# Substitutions in a minibinder against a Calditrichota aspartate kinase

An asparagine in a loop of the target, an aspartate kinase from Calditrichota, marked the centre of the binding site. It lay between a β-sheet face and a short helix, and both contacting helices of the 66-residue starting minibinder made hydrogen bonds to it. All structures and binding outcomes below were predicted by computer, and none was measured.

Target sequence: MIKIGGLVDQTNLTMYAITSLKDRPGAAAEVLNLFAREHINLEYITEGCCQQNYASLVFCVNSEFSQKVDTIIRENIEEHANHIRKREYVCILGIYGPHFREKPAIAAHFCSVLGRAGINILGLSSSISTISAIIDIREREKALNALMQVFKLP

Starting binder: SHEFERLLSQYFIVQMMEEKEEVEEALENFKEFFEEYKDEMDEDMRFFVQYKISNLEKLLAELEAN

Computed backbone of the complex, before any changes:
Amino acid sequence: MIKIGGLVDQTNLTMYAITSLKDRPGAAAEVLNLFAREHINLEYITEGCCQQNYASLVFCVNSEFSQKVDTIIRENIEEHANHIRKREYVCILGIYGPHFREKPAIAAHFCSVLGRAGINILGLSSSISTISAIIDIREREKALNALMQVFKLP
Amino acid sequence: SHEFERLLSQYFIVQMMEEKEEVEEALENFKEFFEEYKDEMDEDMRFFVQYKISNLEKLLAELEAN
């Protein structure tokens, strides 16, 4: 078993995706600034480019803010994006510990453990000390059980 | 690598969007990546990439059925 420092375990999350922000370079940053001005904490964020010259943004908020986010999107973002998607009932599960970046096989192993348990990863975040995944909340207990068979808490 | 990070971002976006043409593109890109690098991947990475391919194939099949 691989020793770790602890778990990341966040529930009550709603996931959003906004694609094809067409107006100009920096459109994703403008969206992020809008949420920041409204004091909405993003529990997860990734930015990507599925097509040249367009930005895509995927993020999670605590579900208590989902109605406010819906309003902000409708009033400020909807006319500037091709597609907006919302996925309720997600969670974040992860592990943290020292030197994960120095051992890149840990991130692949983390993902493999979830995949072998039949769990689809909806998003992934990796840092020097943390690897975490967004998953459907219905899979949380199965995911936790699978991770604990491989990773050992202090 | 930069190429794998782009591929993974594409995956997360298309499975949220569920647009047939974008899923097809992501699936093609994953298959090409796997064929090019499979001998350089460790076992966990090969499984991870193959599992993503399988998930995209399921999603595409669901989109084509509707």
């Amino acid at each position: 078993m691989i020793k770790i420092g602890g778990l990341v375990d966040q529930t009550n999350l709603t996931m959003y995706a906004i694609t094809s922000l067409k107006d100009r370079p920096g459109a994703a940053a403008e969206v992020l600034n809008l949420f920041a001005r409204e004091h909405i904490n993003l529990e997860y964020i990734t930015e990507g480019c599925c097509q040249q010259n367009y930005a895509s943004l995927v993020f999670c908020v605590n579900s208590e803010f989902s109605q406010k986010v819906d309003t902000i999107i409708r009033e400020n973002i909807e006319e500037h994006a091709n597609h907006i998607r919302k996925r309720e009932y997600v969670c974040i599960l992860g592990i943290y510990g020292p030197h994960f970046r120095e051992k890149p096989a840990i991130a692949a192993h983390f993902c493999s453990v979830l995949g072998r348990a039949g769990i689809n990863i909806l998003g992934l975040s990796s840092s020097i000390s943390t690897i975490s995944a967004i998953i459907d909340i219905r899979e949380r207990e199965k995911a936790l059980n699978a991770l604990m068979q491989v990773f050992k808490l202090p | 690598s930069h190429e794998f990070e782009r591929l993974l971002s594409q995956y997360f976006i298309v499975q949220m969007m569920e647009e047939k043409e974008e899923v097809e593109e992501a699936l093609e890109n994953f298959k090409e990546f796997f064929e090019e690098y499979k001998d350089e991947m460790d076992e966990d990475m090969r499984f991870f990439v193959q599992y993503k391919i399988s998930n995209l194939e399921k999603l595409l099949a669901e989109l084509e059925a509707n």

The asparagine was target N120, and its partners on the binder were Y11, Q15 and N55. Binder helix 1 lay across the sheet, while helix 3 ran along the target helix spanning A108 to R116. At each step, a script made substitutions in the template, meaning the best design up to that point, and the variant was compared with it.

## The sheet face and the target helix

Step 1 combined I13E and M16R in helix 1, and predicted binding was much weaker. In the template, binder I13 rested on target G48 and S56, and binder M16 lay among target M15, Y16, A17, R85 and R87. The variant could not be placed reliably on the target. Burying charges where nonpolar side chains had been was probably costly, especially with an arginine beside the target's own arginines, but the two effects were not separable.

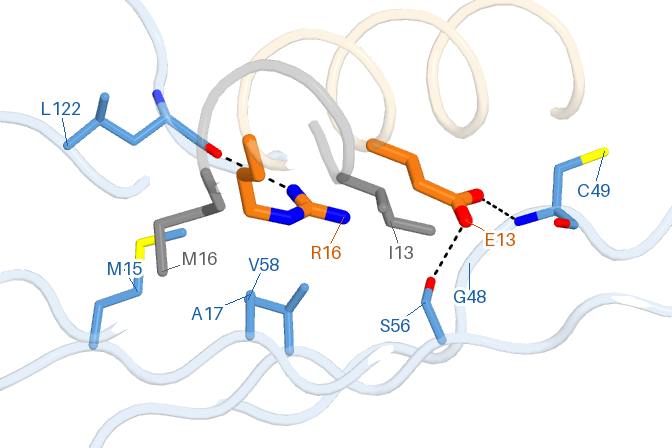
Binder I13E and M16R near target M15, A17, G48, S56 and V58, with old side chains in gray, new ones in orange and target residues in blue. These views use one predicted model apiece and draw its polar contacts as dashes; some don't hold up in repeat predictions, and the text doesn't count them.

Step 2 paired Y11F in helix 1 with F47E in helix 3, and the variant ranked far lower. No dependable binding mode emerged. Y11F removed the hydroxyl available for hydrogen bonding to target N120, while F47E put a carboxylate where a ring had covered target S112, G115 and R116. Either loss could have mattered, and any attraction to R116 was apparently not enough to compensate.

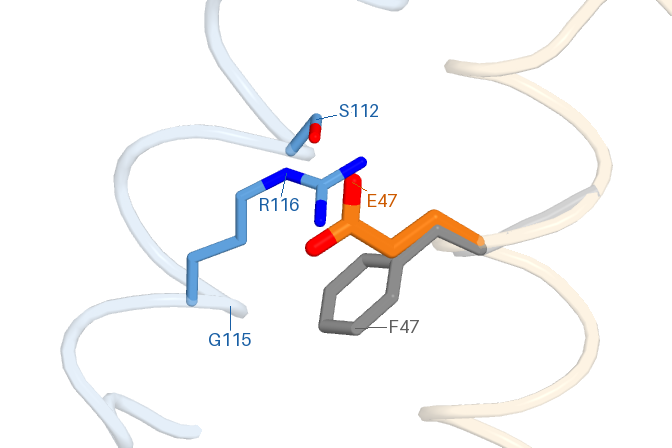
Binder F47E beside target S112, G115 and R116, with the variant laid onto the earlier design's pose.

In step 3, M17I gave a design expected to be a much weaker binder. The methionine, at the end of helix 1, had touched target A17, T19, H83 and R85, and its backbone had hydrogen-bonded to R85. Isoleucine is similarly hydrophobic but shorter and β-branched. Its position in the complex was left uncertain, so the contacts did not explain why this template tolerated it so poorly.

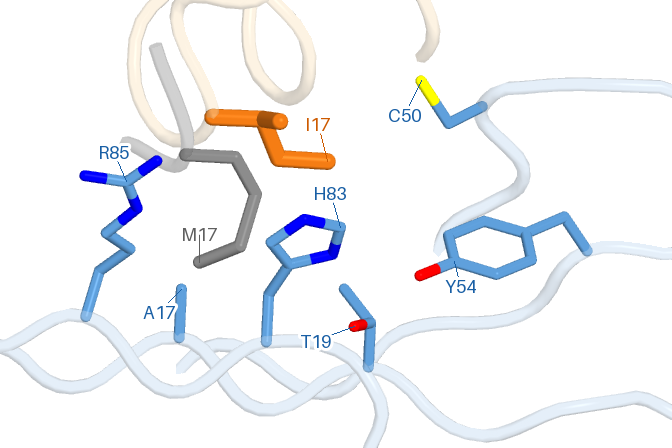
Binder M17I near target A17, T19, H83 and R85.

Step 4 introduced M16F and F47Y, and predicted binding fell sharply. A rigid ring replaced the flexible methionine on the sheet near target M15 and A17, and a hydroxyl was added to the ring facing target S112, G115 and R116. Either might have crowded its site, although the model offered no trustworthy arrangement in which to check.

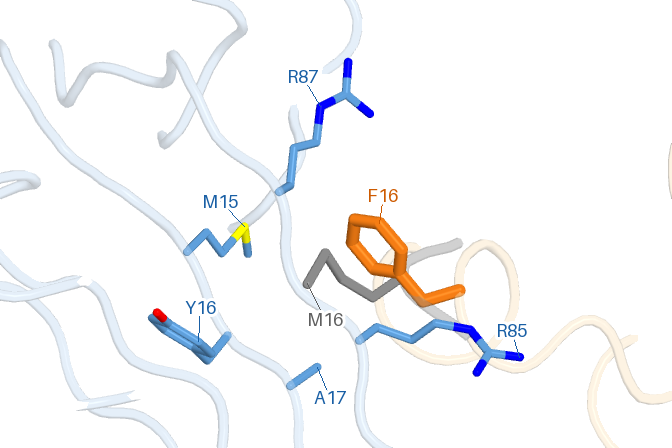
Binder M16F among target M15, Y16, A17, R85 and R87.

Step 5 made the single substitution F48W in helix 3, which left the ranking essentially unchanged. The phenylalanine had contacted target C111, and the larger indole also reached A108 and L124. There was evidently room for it, but the wider contact brought no predicted benefit, and F48 stayed.

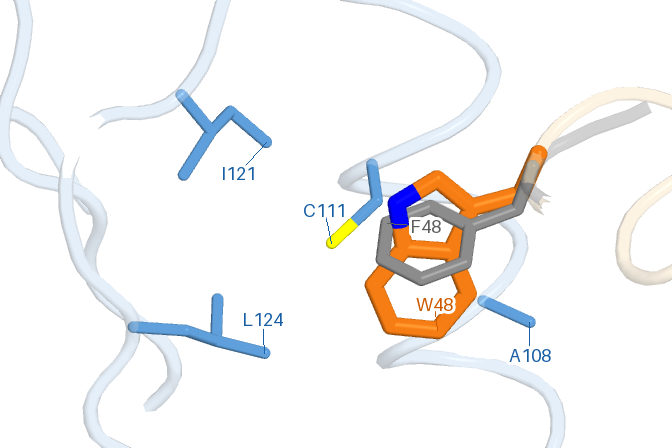
Binder F48W near target A108, C111, I121 and L124.

With M16Y in step 6, predicted binding was weaker. The methionine's contacts with target M15, Y16, A17, R85 and R87 gave way to an uncertain docking. Together with the arginine and phenylalanine variants, this suggested that the site suited a slim, flexible, uncharged side chain.

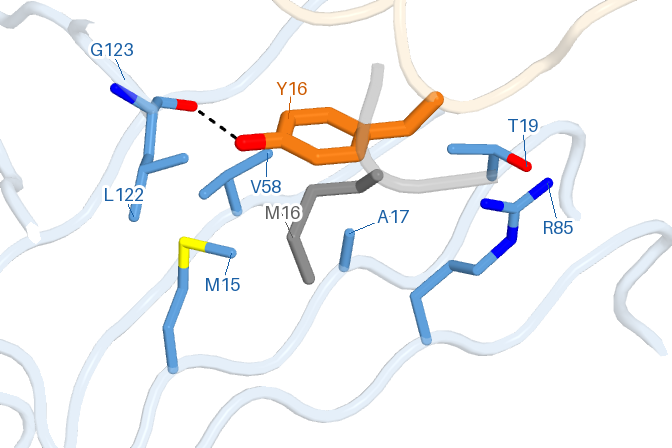
Binder M16Y near target M15, A17, T19, V58 and R85.

Step 7 tested I13H, and the design ranked far below the template. Isoleucine had fitted against the small target residues G48 and S56, whereas the histidine variant had no well-defined placement. A flat, polar ring was probably a poor match for a spot occupied by a compact aliphatic group. The starting design remained the template.

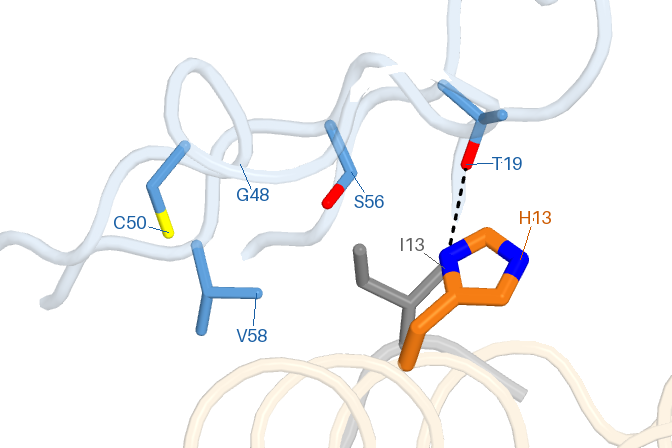
Binder I13H near target T19, G48, C50, S56 and V58.

## The ends of helix 1 and the start of helix 2

Step 8 combined S9F in helix 1 with E25Q in helix 2, and predicted binding was stronger. The serine had only grazed target T46 and E47. Phenylalanine covered both and extended over G48, C50, S56 and V58, where the glycine's lack of a side chain plausibly left room for a ring. Binder residue 25 made no lasting contact in either form, so F9 was the likelier cause, though it was not tested alone.

Nearby, binder I13 gained contact with target T19, and binder M16 with target K86. Binder M17 lost its backbone hydrogen bond to target R85, and binder E19 its contact with target H83. Both substitutions were carried into the new template.

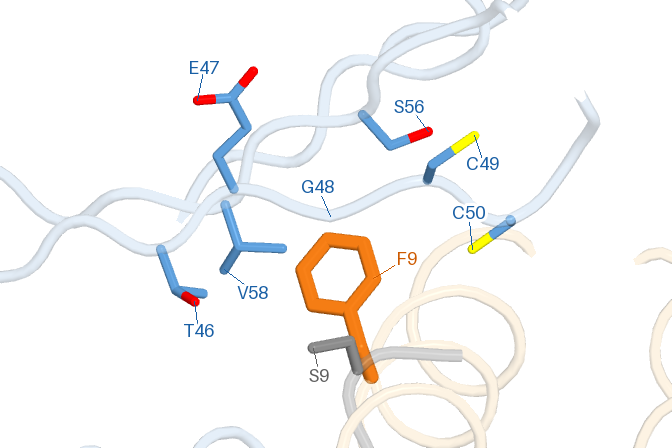
Binder S9F over target T46, E47, G48, C50, S56 and V58.

In step 9, F9Q and E19Q produced a variant expected to bind much more weakly. Glutamine at binder position 9 only brushed target E47 and G48, and binder I13 lost contact with target T19. In the loop after helix 1, Q19 touched target H83 but could not keep the glutamate's salt bridge to R85. The result was consistent with a need for the ring, the charge pair or both.

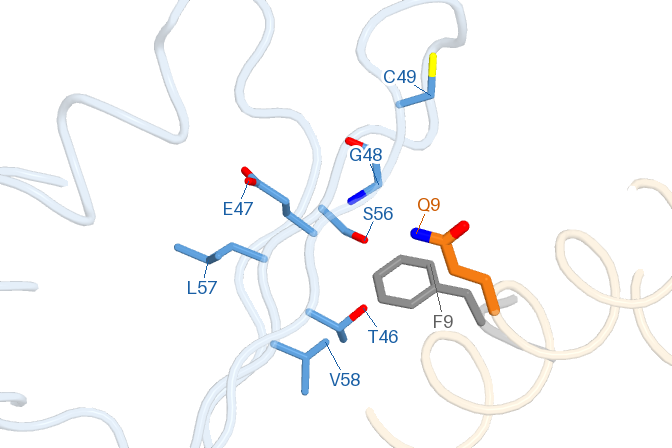
Binder F9Q near target T46, E47, G48, S56 and V58.

Step 10 made the substitution E22D in helix 2, and the design ranked higher. Neither side chain had a persistent contact with the target, so the interface did not explain the gain. Aspartate is often favourable near the start of a helix, and an effect on the binder's own fold was possible. This variant became the template.

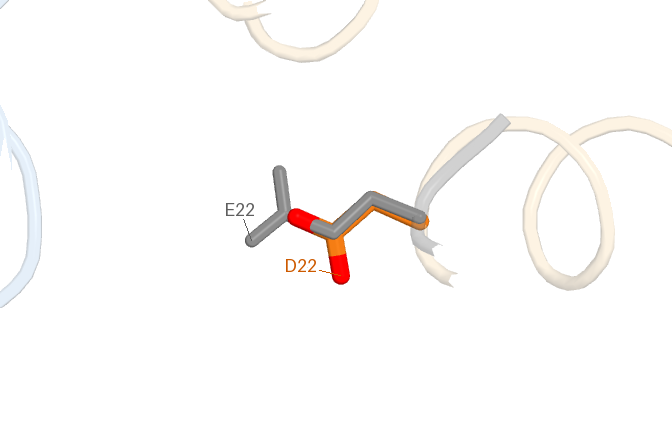
Binder E22D, with no target residue close enough to be drawn.

Q10H in helix 1, at step 11, weakened predicted binding. Histidine sat against target C50, which the glutamine had only skimmed, and binder Q15 gained a hydrogen bond to the backbone of target I121. However, binder Y11 lost its hydrogen bond to target N120, and binder Y51 lost contact with target I119. Those losses along the central loop may have outweighed the gains, and Q10 was kept.

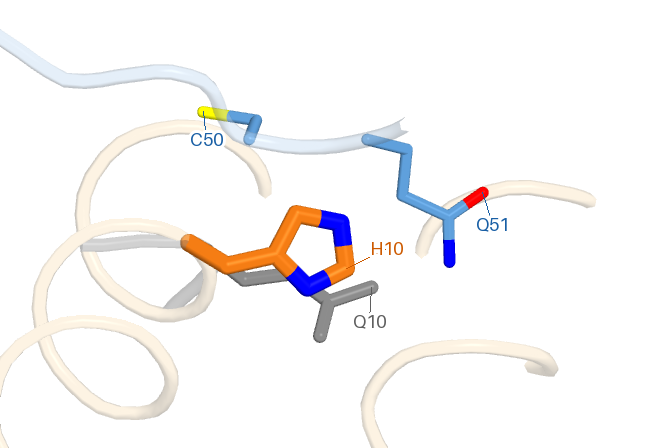
Binder Q10H beside target C50 and Q51.

## Helix 3 and the middle of helix 1

Step 12 paired D39G in helix 2 with F48W, and predicted binding was about the same. Binder residue 39 stayed clear of the target before and after. Tryptophan again added target A108 and L124 to the contact with C111, and binder K52 came to touch target I121. As in step 5, the extra contact did not raise the ranking, and neither substitution was retained.

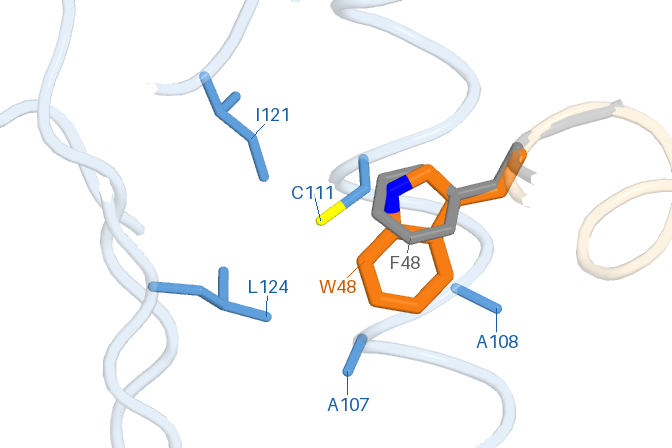
Binder F48W near target A107, A108, C111, I121 and L124.

Step 13 combined Q15I in helix 1 with F48W, and the variant ranked far lower. Its position on the target could not be established. The isoleucine side chain could not reproduce the glutamine's hydrogen bond to target N120. Because tryptophan had twice been tolerated at the site facing target C111, Q15I was the more probable cause.

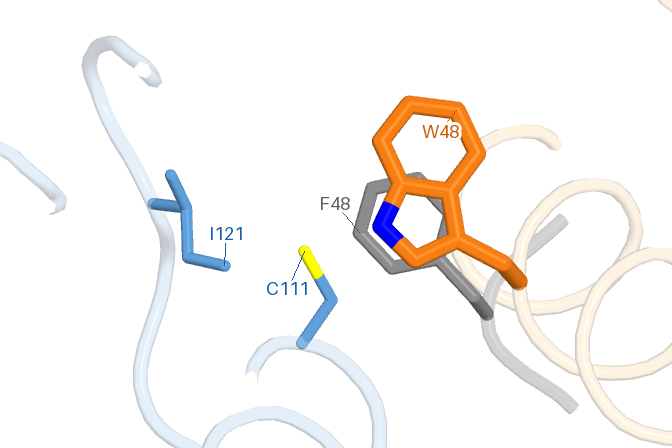
Binder F48W beside target C111 and I121.

After F12H in step 14, the design was expected to be a far weaker binder. The phenylalanine, in helix 1, had lain along target I121, L122, G123 and L124, and no reliable complex was obtained with histidine. This largely hydrophobic stretch probably gave the imidazole nitrogens few partners to replace the water lost on burial.

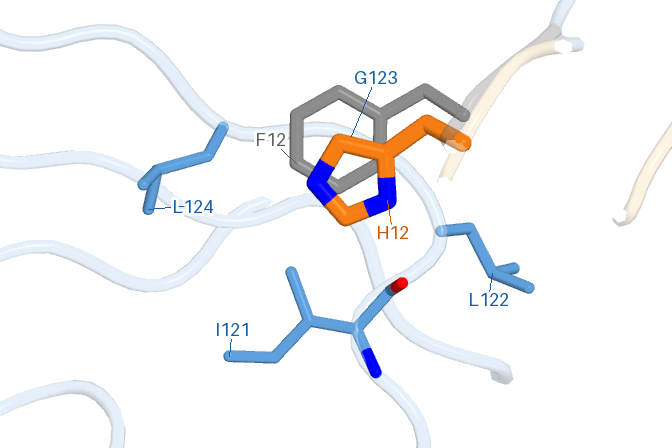
Binder F12H along target I121, L122, G123 and L124.

Step 15 introduced I13L and Q15W, and predicted binding was much weaker. By now, binder I13 touched target T19, C50, S56 and V58, of which leucine kept only T19 and S56. Binder W15 leaned on target N120 and L122 and made a backbone hydrogen bond to R87, but the hydrogen bond to N120 was gone. Binder Y51 also lost contact with target I119. Both a poorer fit at position 13 and the missing amide at position 15 could have contributed.

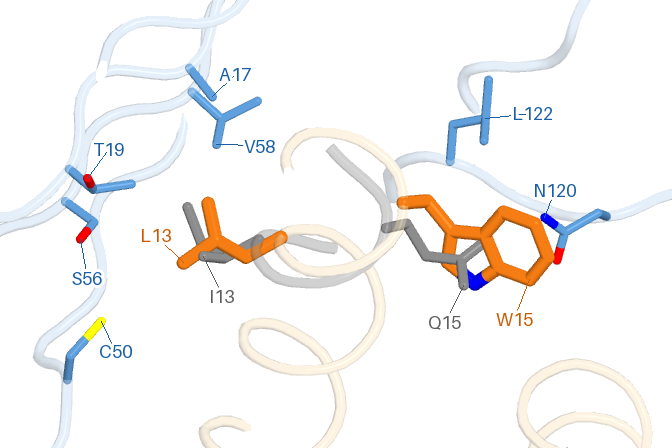
Binder I13L and Q15W near target T19, C50, S56, V58, N120 and L122.

Step 16 combined F12M and M17I, and the design ranked higher. Binder M12 left the phenylalanine's site along target I121 to L124 and settled against target M15, Y44, T46 and V58. Unlike histidine, methionine was nonpolar and flexible, which presumably let it adapt to the sheet. Binder I17 kept target T19, H83 and R85 but lost A17, and binder K52 gained a hydrogen bond to the backbone of target I121.

M17I alone had ranked far lower in step 3, so its effect apparently depended on context, perhaps on M12 or on the F9 acquired in between. Neither substitution could be credited separately, and both were kept.

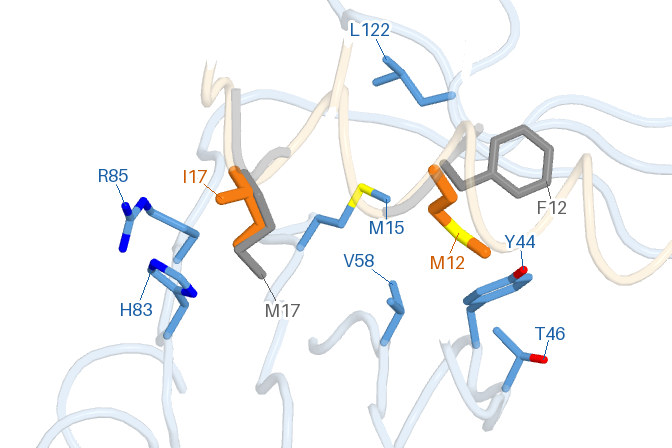
Binder F12M and M17I near target M15, Y44, T46, V58, H83 and R85.

## The complete interface

The design from step 16 was the best overall, carrying S9F, F12M, M17I, E22D and E25Q. It ranked far above the starting design, and its interface was modelled with confidence.

Final binder: SHEFERLLFQYMIVQMIEEKEDVEQALENFKEFFEEYKDEMDEDMRFFVQYKISNLEKLLAELEAN

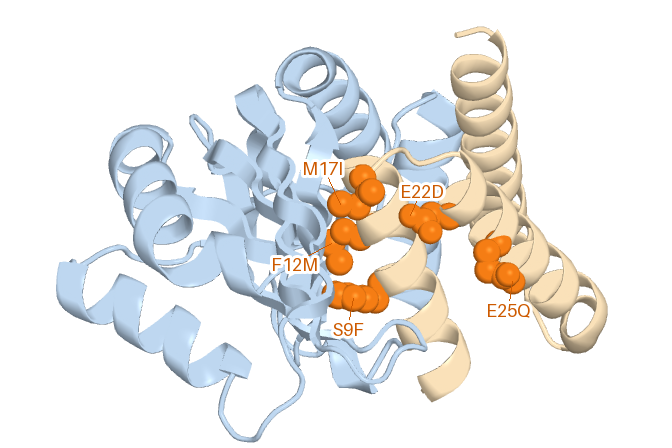
The whole final complex, with the target in pale blue, the binder in pale orange and the side chains that differ from the start as orange spheres.

## What the target wants from a binder

On the sheet, the predictions favored a row of nonpolar side chains from binder helix 1: an aromatic ring at position 9 over target G48 and V58, methionine or phenylalanine at 12, isoleucine at 13 and a flexible methionine at 16. Position 17 accepted methionine or isoleucine, the latter only in the final combination. Variants with polar or charged residues at 9, 12, 13 or 16, or a ring at 16, all ranked lower.

Around target N120, the favored designs kept hydrogen-bonding side chains at binder Y11, Q15 and N55, and variants that gave up the bond from Y11 or Q15 fared worse. They also kept binder E19 paired with target R85, although these roles were not tested in isolation.

Along the target helix, the favored designs retained binder F47 over target G115 and R116, and either phenylalanine or tryptophan suited binder position 48. Binder D44, hydrogen-bonded to target H109 and S112, and binder Y51, hydrogen-bonded to the backbone of target G118, were never varied. Overall, the predictions favored filling the sheet face with well-fitted nonpolar groups, and argued against adding bulk at the cost of the hydrogen bonds to N120.